The target is the DUF7083 domain-containing protein from Plectus sambesii.

Target sequence: MEQLVELLKKQLEASEKRADERAAAEAKREVKRAAEETKREEKRAAAELKRQAADLQREEDRKAEDAALRAEYATTTQALLARIEALSTHRLDKGATTPLSTASAQERIIHSLSQRIAEFRYDPDNDVTFENWFKRFEGTLQVDGRSLDEKSRVRLIISKLDTAGFTRYANHVLPQSPGDIGFNDTVTLLTEL

Starting binder sequence: SRLELIREMNEVIDEFLDVGNYTDDELFDASMYLKRNPYMSEEELRKVIRGLRRQLRRARRSQ

Computed backbone of the complex, before any changes:
Amino acid sequence: MEQLVELLKKQLEASEKRADERAAAEAKREVKRAAEETKREEKRAAAELKRQAADLQREEDRKAEDAALRAEYATTTQALLARIEALSTHRLDKGATTPLSTASAQERIIHSLSQRIAEFRYDPDNDVTFENWFKRFEGTLQVDGRSLDEKSRVRLIISKLDTAGFTRYANHVLPQSPGDIGFNDTVTLLTEL
Amino acid sequence: SRLELIREMNEVIDEFLDVGNYTDDELFDASMYLKRNPYMSEEELRKVIRGLRRQLRRARRSQ
């Protein structure tokens, strides 16, 4: 009897020791898994910062390239625009053998109409199409622009297009000049774009 | 690149103005291209340059 009780005590103590060892091992694995998770989170955070820095650098490079393009553009473009303005003035002098009052009257009418006609910005989601825009000003052009020749009416309408609209239209009609296209054809083509 | 195409467009326009024989409409169109070229894509710039070179060739034959 006494020897059996002592054996059972030793087995119970051994079982408790194994349970304590398993609990300690489990706690150690849990600490290790937490440390590994923290390390992975830090690695992911570092990778995200690296991507953000790369994105910012690319944006800065694009801005610098755009600034360089504008700098090259401004000098040569302004010189050519000034030259065209001077040539337009000399063409008026060359036309001095024609009635000046007719040219000046058309210029005054064009200037007045240009101030009264809003720039066309294509926006079909808000019903801003060329057809709807033109309907608003068609009457004004017919009445107040009745003395304008066809070329002057074409130039007026084309000048009211925004940058994207003019560029698209001008490219669409190449090799023709937009100014060489008749008024009705201009309206038809712009409506179809 | 767009910078190179803008330079080429400006050179063609400059030469066209030197040669002469341009119409009033061609002069107007050139001014509009110059005002708008910072917003043009490379494809659009190439199309405009081709058109301007055709006008220049026509002007040279008319001398």
């Amino acid at each position: 009897m006494e020897q059996l009780v002592e054996l059972l005590k030793k087995q119970l103590e051994a079982s408790e020791k194994r349970a304590d060892e398993r609990a300690a091992a489990e706690a150690k694995r849990e600490v290790k898994r937490a440390a590994e998770e923290t390390k992975r989170e830090e690695k992911r955070a570092a990778a995200e910062l690296k991507r953000q820095a790369a994105d910012l650098q690319r944006e800065e490079d694009r801005k610098a390239e755009d600034a360089a393009l504008r700098a090259e553009y401004a000098t040569t473009t302004q010189a050519l625009l000034a030259r065209i303005e001077a040539l337009s003035t000399h063409r008026l002098d060359k036309g001095a053998t024609t009635p000046l009052s007719t040219a000046s009257a058309q210029e005054r009418i064009i200037h007045s109409l240009s101030q009264r006609i809003a720039e066309f910005r294509y926006d079909p989601d808000n019903d801003v199409t060329f057809e709807n825009w033109f309907k608003r000003f068609e009457g004004t052009l017919q009445v107040d622009g009745r003395s304008l020749d066809e070329k002057s009416r074409v130039r007026l309408i084309i000048s009211k297009l925004d940058t994207a609209g003019f560029t698209r239209y001008a490219n669409h009609v190449l090799p023709q000049s937009p100014g060489d296209i008749g008024f009705n054809d201009t309206v038809t083509l712009l409506t179809e774009l | 690149s767009r910078l190179e195409l803008i330079r080429e467009m400006n050179e063609v326009i400059d030469e066209f103005l030197d040669v002469g024989n341009y119409t009033d409409d061609e002069l107007f169109d050139a001014s509009m291209y110059l005002k708008r070229n910072p917003y043009m894509s490379e494809e659009e710039l190439r199309k405009v340059i081709r058109g301007l070179r055709r006008q220049l060739r026509r002007a040279r034959r008319s001398q």

Every structure and every effect on binding described here is computed, and none is measured.

## Mutant 1: R7G and E44M

R7G in the binder's first helix and E44M in its third give a predicted gain over the starting design. Glycine gives up a salt bridge to target E72 and only grazes target Y73. Where E44 touched just T167 on the target, methionine lies against T167, A170, N171 and L174. A flexible, nonpolar side chain plausibly suits this uncharged patch, though neither substitution is tested alone. Both are carried forward in the running best.

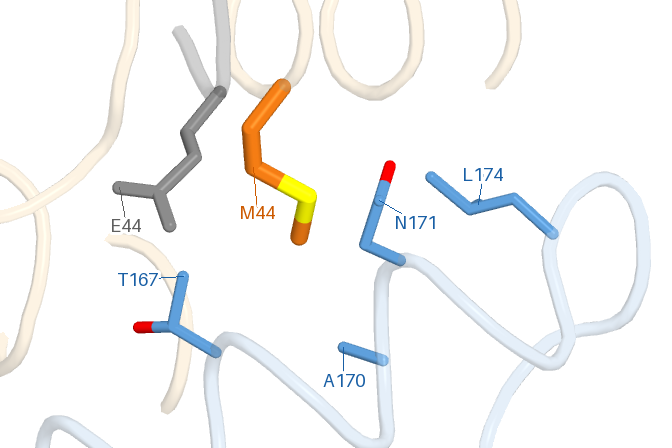
E44M is shown with target T167, A170, N171 and L174, with the old side chain in gray, the new one in orange and target residues in blue. The close-ups each come from a single predicted structure, whose polar contacts are dashed; only those that persist from model to model count as bonds in the text.

## Mutant 2: L27Y and M32E

With L27Y and M32E, both in binder helix 2, predicted affinity is far lower, and the running best stands. L27 rested against target I84, and M32 against target F166. The mutant cannot be placed reliably, so its contacts are unknown. Tyrosine may be too bulky for the leucine's place, and glutamate would bring a charge against an aromatic ring.

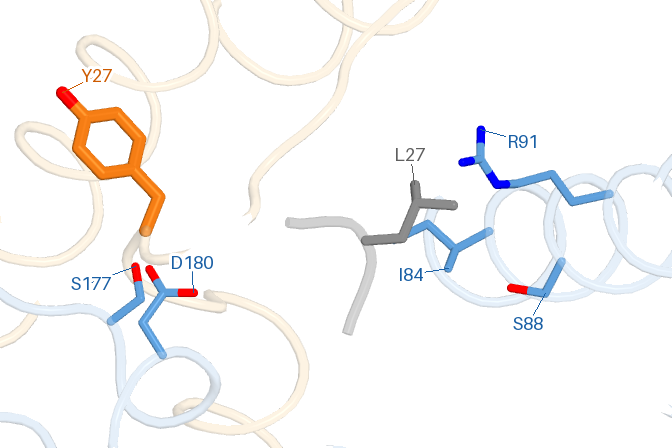
L27Y is overlaid on the earlier design's pose, near target I84, S88, R91, S177 and D180.

## Mutant 3: L17A and R36P

Combining L17A in binder helix 1 with R36P in helix 2 is expected to hurt badly, and neither is kept. L17 lay against target R83, I84 and L87, while R36 touched target T163 and F166 and hydrogen-bonded to the backbone of target L161. No dependable structure of the new complex emerges. Alanine would remove most of a hydrophobic side chain, and proline would lose arginine's reach and could distort the helix.

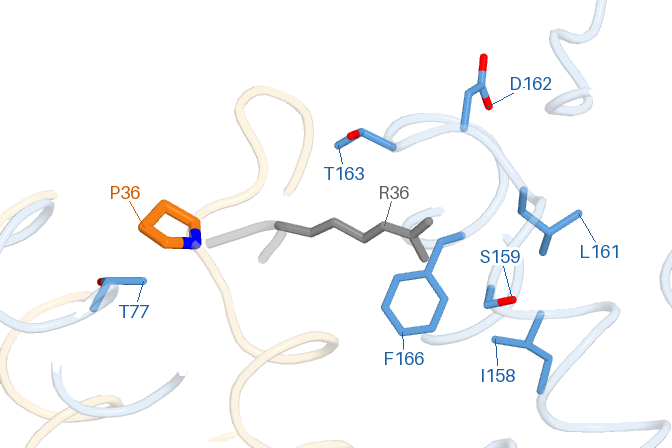
R36P is superimposed on the earlier design's pose, among target residues including L161, D162, T163 and F166.

## Mutant 4: L27K and K35R

The helix 2 substitutions L27K and K35R bring a large predicted loss and are dropped. In the running best, these binder positions meet target I84 and L81, respectively, but the mutant's placement is uncertain. K35R preserves the charge, whereas L27K introduces one at a hydrophobic contact. That makes L27K the likelier cause on chemical grounds alone.

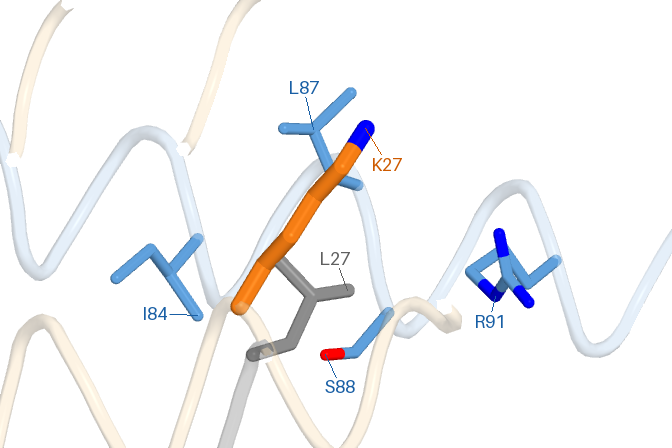
L27K is laid onto the earlier design's pose beside target I84, L87, S88 and R91.

## Mutant 5: I13L and D25N

A binder carrying I13L in helix 1 and D25N in helix 2 is predicted to bind more weakly, so the running best is unchanged. D25 formed salt bridges with target K151 and R155, while the neutral asparagine only brushes R155. The binder also shifts, and its residue 13 moves from target L80 to R83, I84 and L87. The salt bridges may be worth more than any relief from the like charge of nearby target D180.

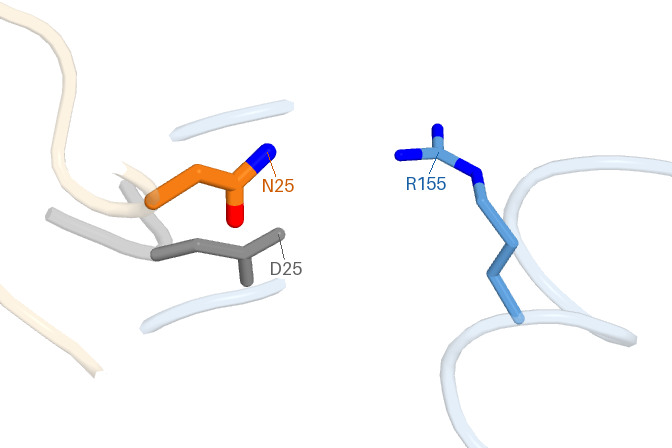
D25N is shown with target R155, with the old binder overlaid on the new pose.

## Mutant 6: D29N and V48I

D29N in binder helix 2 and V48I in helix 3 are together predicted to improve binding, and both enter the running best. D29 hydrogen-bonded to target S177. Asparagine stays against that residue and forms hydrogen bonds with target D180 and the backbone of G179. Its amide can donate hydrogen bonds and carries no charge, which probably suits a loop containing an aspartate.

The larger isoleucine settles against target L174, which valine scarcely reached, and binder Y33 gains a hydrogen bond to target S177. Either substitution, or both, could account for the gain.

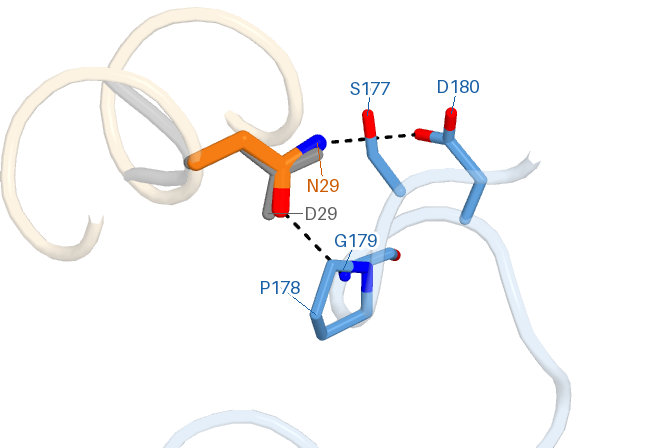
D29N is shown beside target S177, P178, G179 and D180.

## Mutant 7: L17N and N29R

Predicted affinity falls steeply with L17N in binder helix 1 and N29R in helix 2, and the pair is set aside. Asparagine trades leucine's packing against target R83, I84 and L87 for glancing contact with L87 and K94. Arginine touches target P178 but loses the hydrogen bonds to G179 and D180, and the binder shifts. Although its charge complements target D180, arginine may be too long to fit this loop as asparagine does.

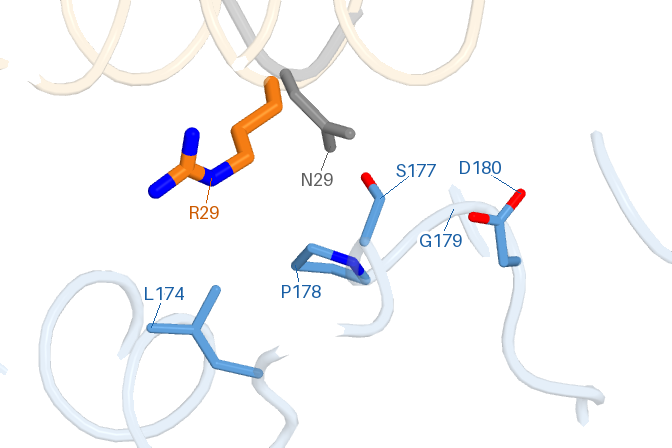
N29R is shown with target L174 and S177 through D180.

## Mutant 8: N29M and Y33R

N29M and Y33R, a turn apart in binder helix 2, are predicted to impair binding severely and are not retained. In a shifted pose, methionine lies against target F166 and P178, and arginine keeps the tyrosine's contact with F166. The hydrogen bonds that N29 and Y33 made to target S177, G179 and D180 are gone. This suggests that packing alone is a poor replacement for polar pairing with the loop.

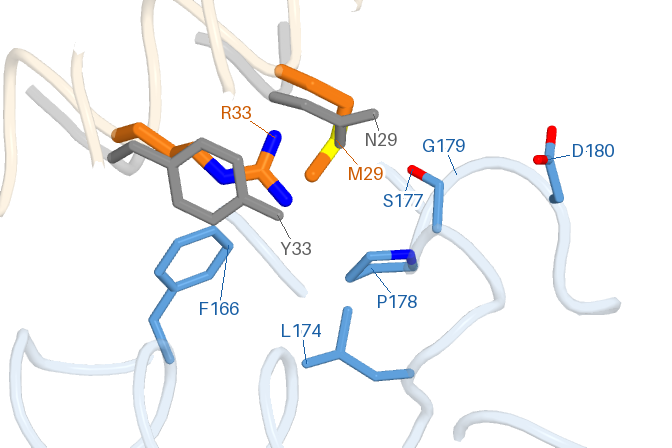
N29M and Y33R are shown with target F166, L174 and S177 through D180.

## Mutant 9: L17I and I48V

L17I in binder helix 1, paired with the reversion I48V in helix 3, gives a predicted loss, so L17 and I48 stay. Isoleucine at 17 still meets target R83 and I84 but no longer L87, and binder S31 loses touch with target I84. Valine once again hardly reaches target L174. Both substitutions preserve hydrophobicity, which points to side-chain shape and reach as the cause.

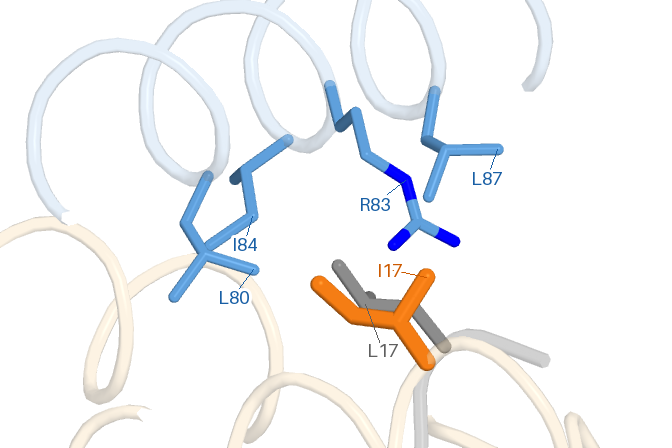
L17I is shown among target L80, R83, I84 and L87.

## Mutant 10: F28V and M44L

With F28V in helix 2 and M44L in helix 3, the binder is predicted to bind far more weakly, and the running best holds. F28 lay against target R155, I158 and G179, whereas valine only skims R155. Leucine at 44 keeps target L174 but gives up T167, A170 and N171. Binder N29 also exchanges its hydrogen bond to target G179 for one to R155. Both shorter, branched side chains appear to leave useful target surface uncovered.

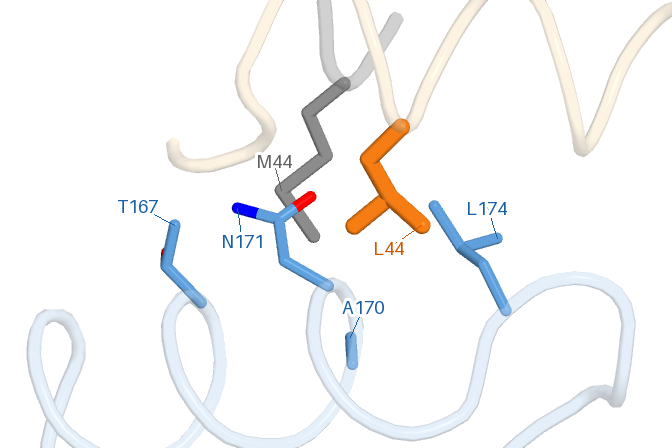
M44L is shown with target T167, A170, N171 and L174.

## Mutant 11: N10L and N37Q

N10L in binder helix 1 and N37Q in helix 2 are expected to hurt binding and are not carried forward. Both asparagines hydrogen-bonded to target T77, and N10 also touched target T76 and L80. The binder repositions, with leucine against target A79 and R83 and glutamine against target T167. Losing the bonds to T77 may contribute, since leucine's side chain cannot form them and glutamine holds its amide farther out.

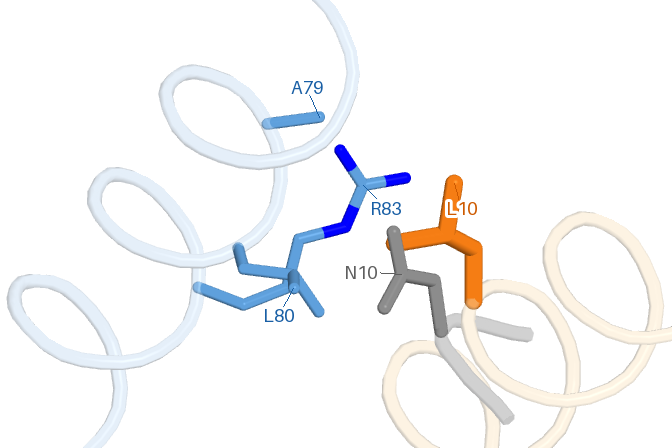
N10L is shown near target A79, L80 and R83, with the old binder superimposed on the new pose.

## Mutant 12: D24E and S31N

Predicted affinity is essentially unchanged by D24E and S31N in binder helix 2, and the running best stays as it is. The acid at 24 switches its salt bridge from target R91 to R155, while binder Y22 loses its contacts with R91. Asparagine at 31 touches target I84, as serine did. Exchanging one arginine partner for another may be a roughly even trade.

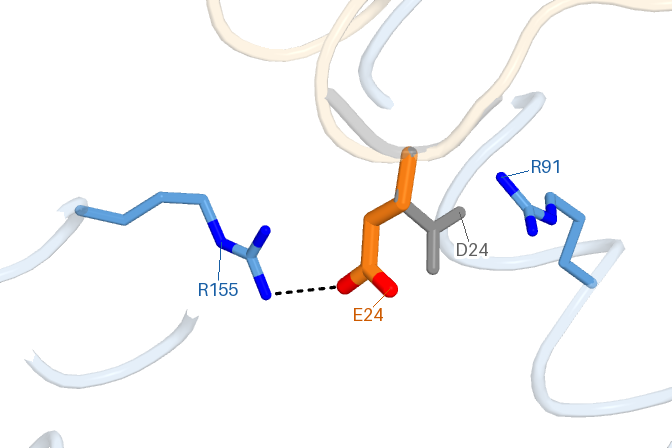
D24E is shown with target R91 and R155.

## Mutant 13: L17W and L27F

A large predicted loss follows from L17W in binder helix 1 and L27F in helix 2, and both are discarded. The two leucines shared target I84, with L17 also reaching target R83 and L87. The mutant has no trustworthy placement from which to read new contacts. Crowding by two larger aromatic side chains, against the target or within the binder, is one possible explanation.

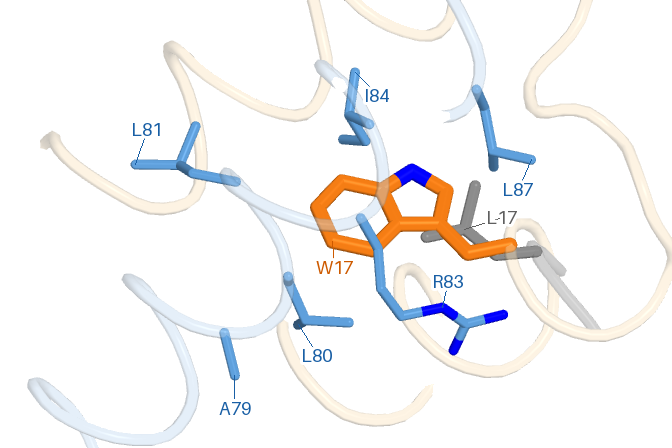
L17W is overlaid on the earlier design's pose, among target residues including L80, R83, I84 and L87.

## Mutant 14: L27Y and S31Q

L27Y returns, now with S31Q in the same binder helix, and predicted affinity is much lower. Both original residues sat against target I84. In the shifted complex, tyrosine lies against target S88 and R91, while glutamine makes only faint contact with target L81, I84 and E85. The larger, polar side chains may fit poorly around I84, and neither is adopted.

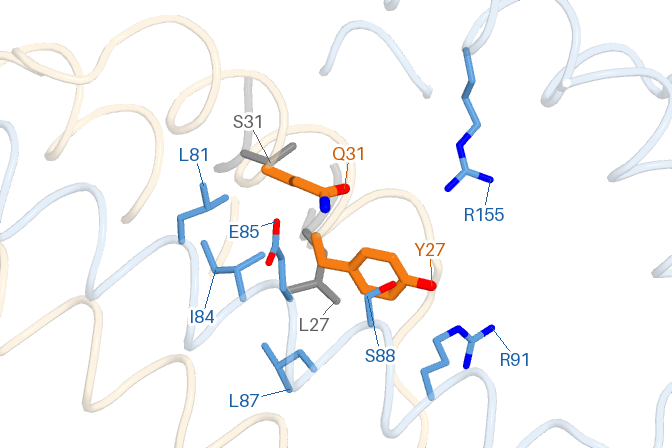
L27Y and S31Q are shown with target residues including L81, I84, E85, S88 and R91.

## Mutant 15: L34R and R36H

With L34R and R36H in helix 2, the binder is predicted to bind more tightly and becomes the running best. L34 lay against target T77, L80 and L81, but arginine finds no consistent partner. Histidine at 36 keeps the hydrogen bond to target T163 and the packing against T163 and F166, while giving up hydrogen bonds to the backbone of target L161 and D162.

The pose changes too: binder M32 gains contact with target S159 and binder Y33 settles against target S177, while binder L3 and N10 lose contacts with target R70, Y73 and T76. The shift may favor the surface around target F166, but the substituted residues' own contacts do not explain the gain.

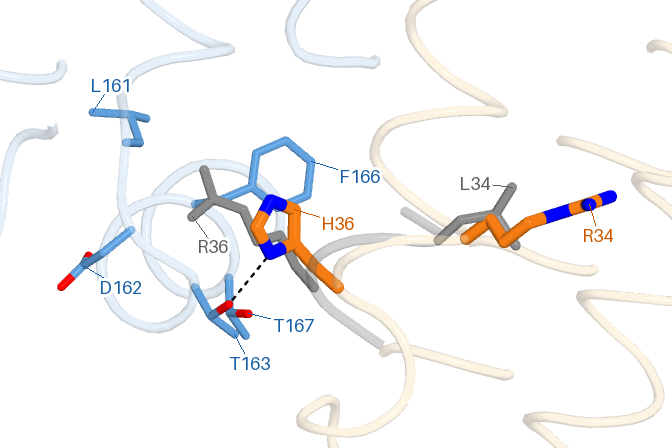
R36H and L34R are shown with target L161, D162, T163, F166 and T167, with the old binder laid onto the new pose.

## Mutant 16: F28S and H36L

F28S and H36L in binder helix 2 are predicted to impair binding greatly, and neither is kept. F28 covered target R155, I158 and G179, and H36 met target T163 and F166. The new complex is too uncertain to interpret. Serine would remove a broad aromatic surface, and leucine's side chain could not maintain the hydrogen bond to T163.

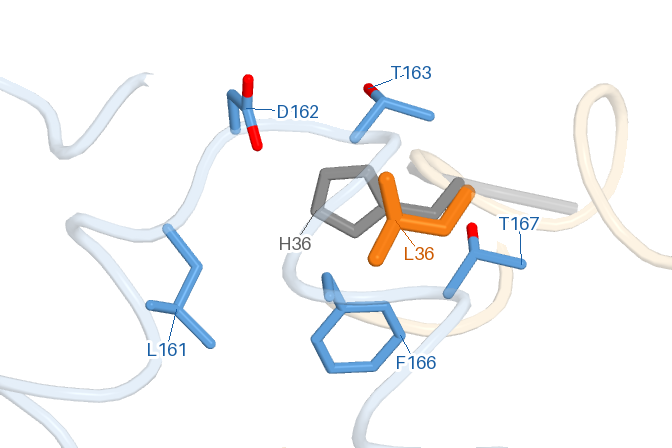
H36L is superimposed on the earlier design's pose, beside target L161, D162, T163, F166 and T167.

## The best design and what the predictions favor

Mutant 15 is the best design overall, with far higher predicted affinity than the starting binder and a confidently modelled interface. It carries R7G, D29N, L34R, R36H, E44M and V48I.

Final binder sequence: SRLELIGEMNEVIDEFLDVGNYTDDELFNASMYRKHNPYMSEEMLRKIIRGLRRQLRRARRSQ

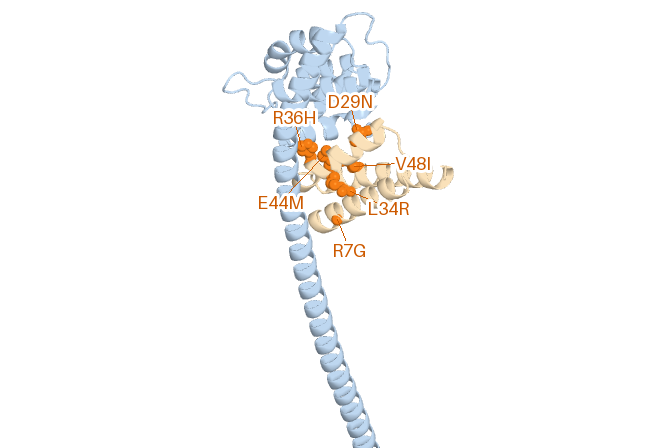
The whole final complex is shown with the target in pale blue, the binder in pale orange and the side chains that differ from the start as orange spheres.

The predictions favor a binder whose second and third helices cover the target's helices and loops from K151 to D180. Because substitutions come in pairs, the preference at each position is an inference. The center calls for large hydrophobic or aromatic side chains: binder F28 against target R155, I158 and G179, binder M32 against target I158, S159 and F166, and binder Y33 against target F166, S177 and P178. Helix 3 needs nonpolar reach, with M44 across target T167, A170 and N171, and I48 joining K47 against target L174.

Around that center, the predictions favor specific polar partners. Binder position 25 suits an acid that bridges to target K151 and R155, and position 29 a compact, neutral amide that bonds to target G179 and D180. Position 36 suits a residue such as histidine that can both pack against and hydrogen-bond to target T163, which binder Y39 also touches.

The binder changes to avoid, each part of a predicted loss, are shrinking F28 or I48, shortening M44 to leucine, neutralizing D25, lengthening N29, adding charge at 32 or 33, and placing proline or leucine at 36. Every mutant replacing binder L17 or L27 is also predicted to bind more weakly. Those tests precede the last change in the running best's pose, and neither residue is part of the confidently modelled final interface, but leucine remains the cautious choice at both.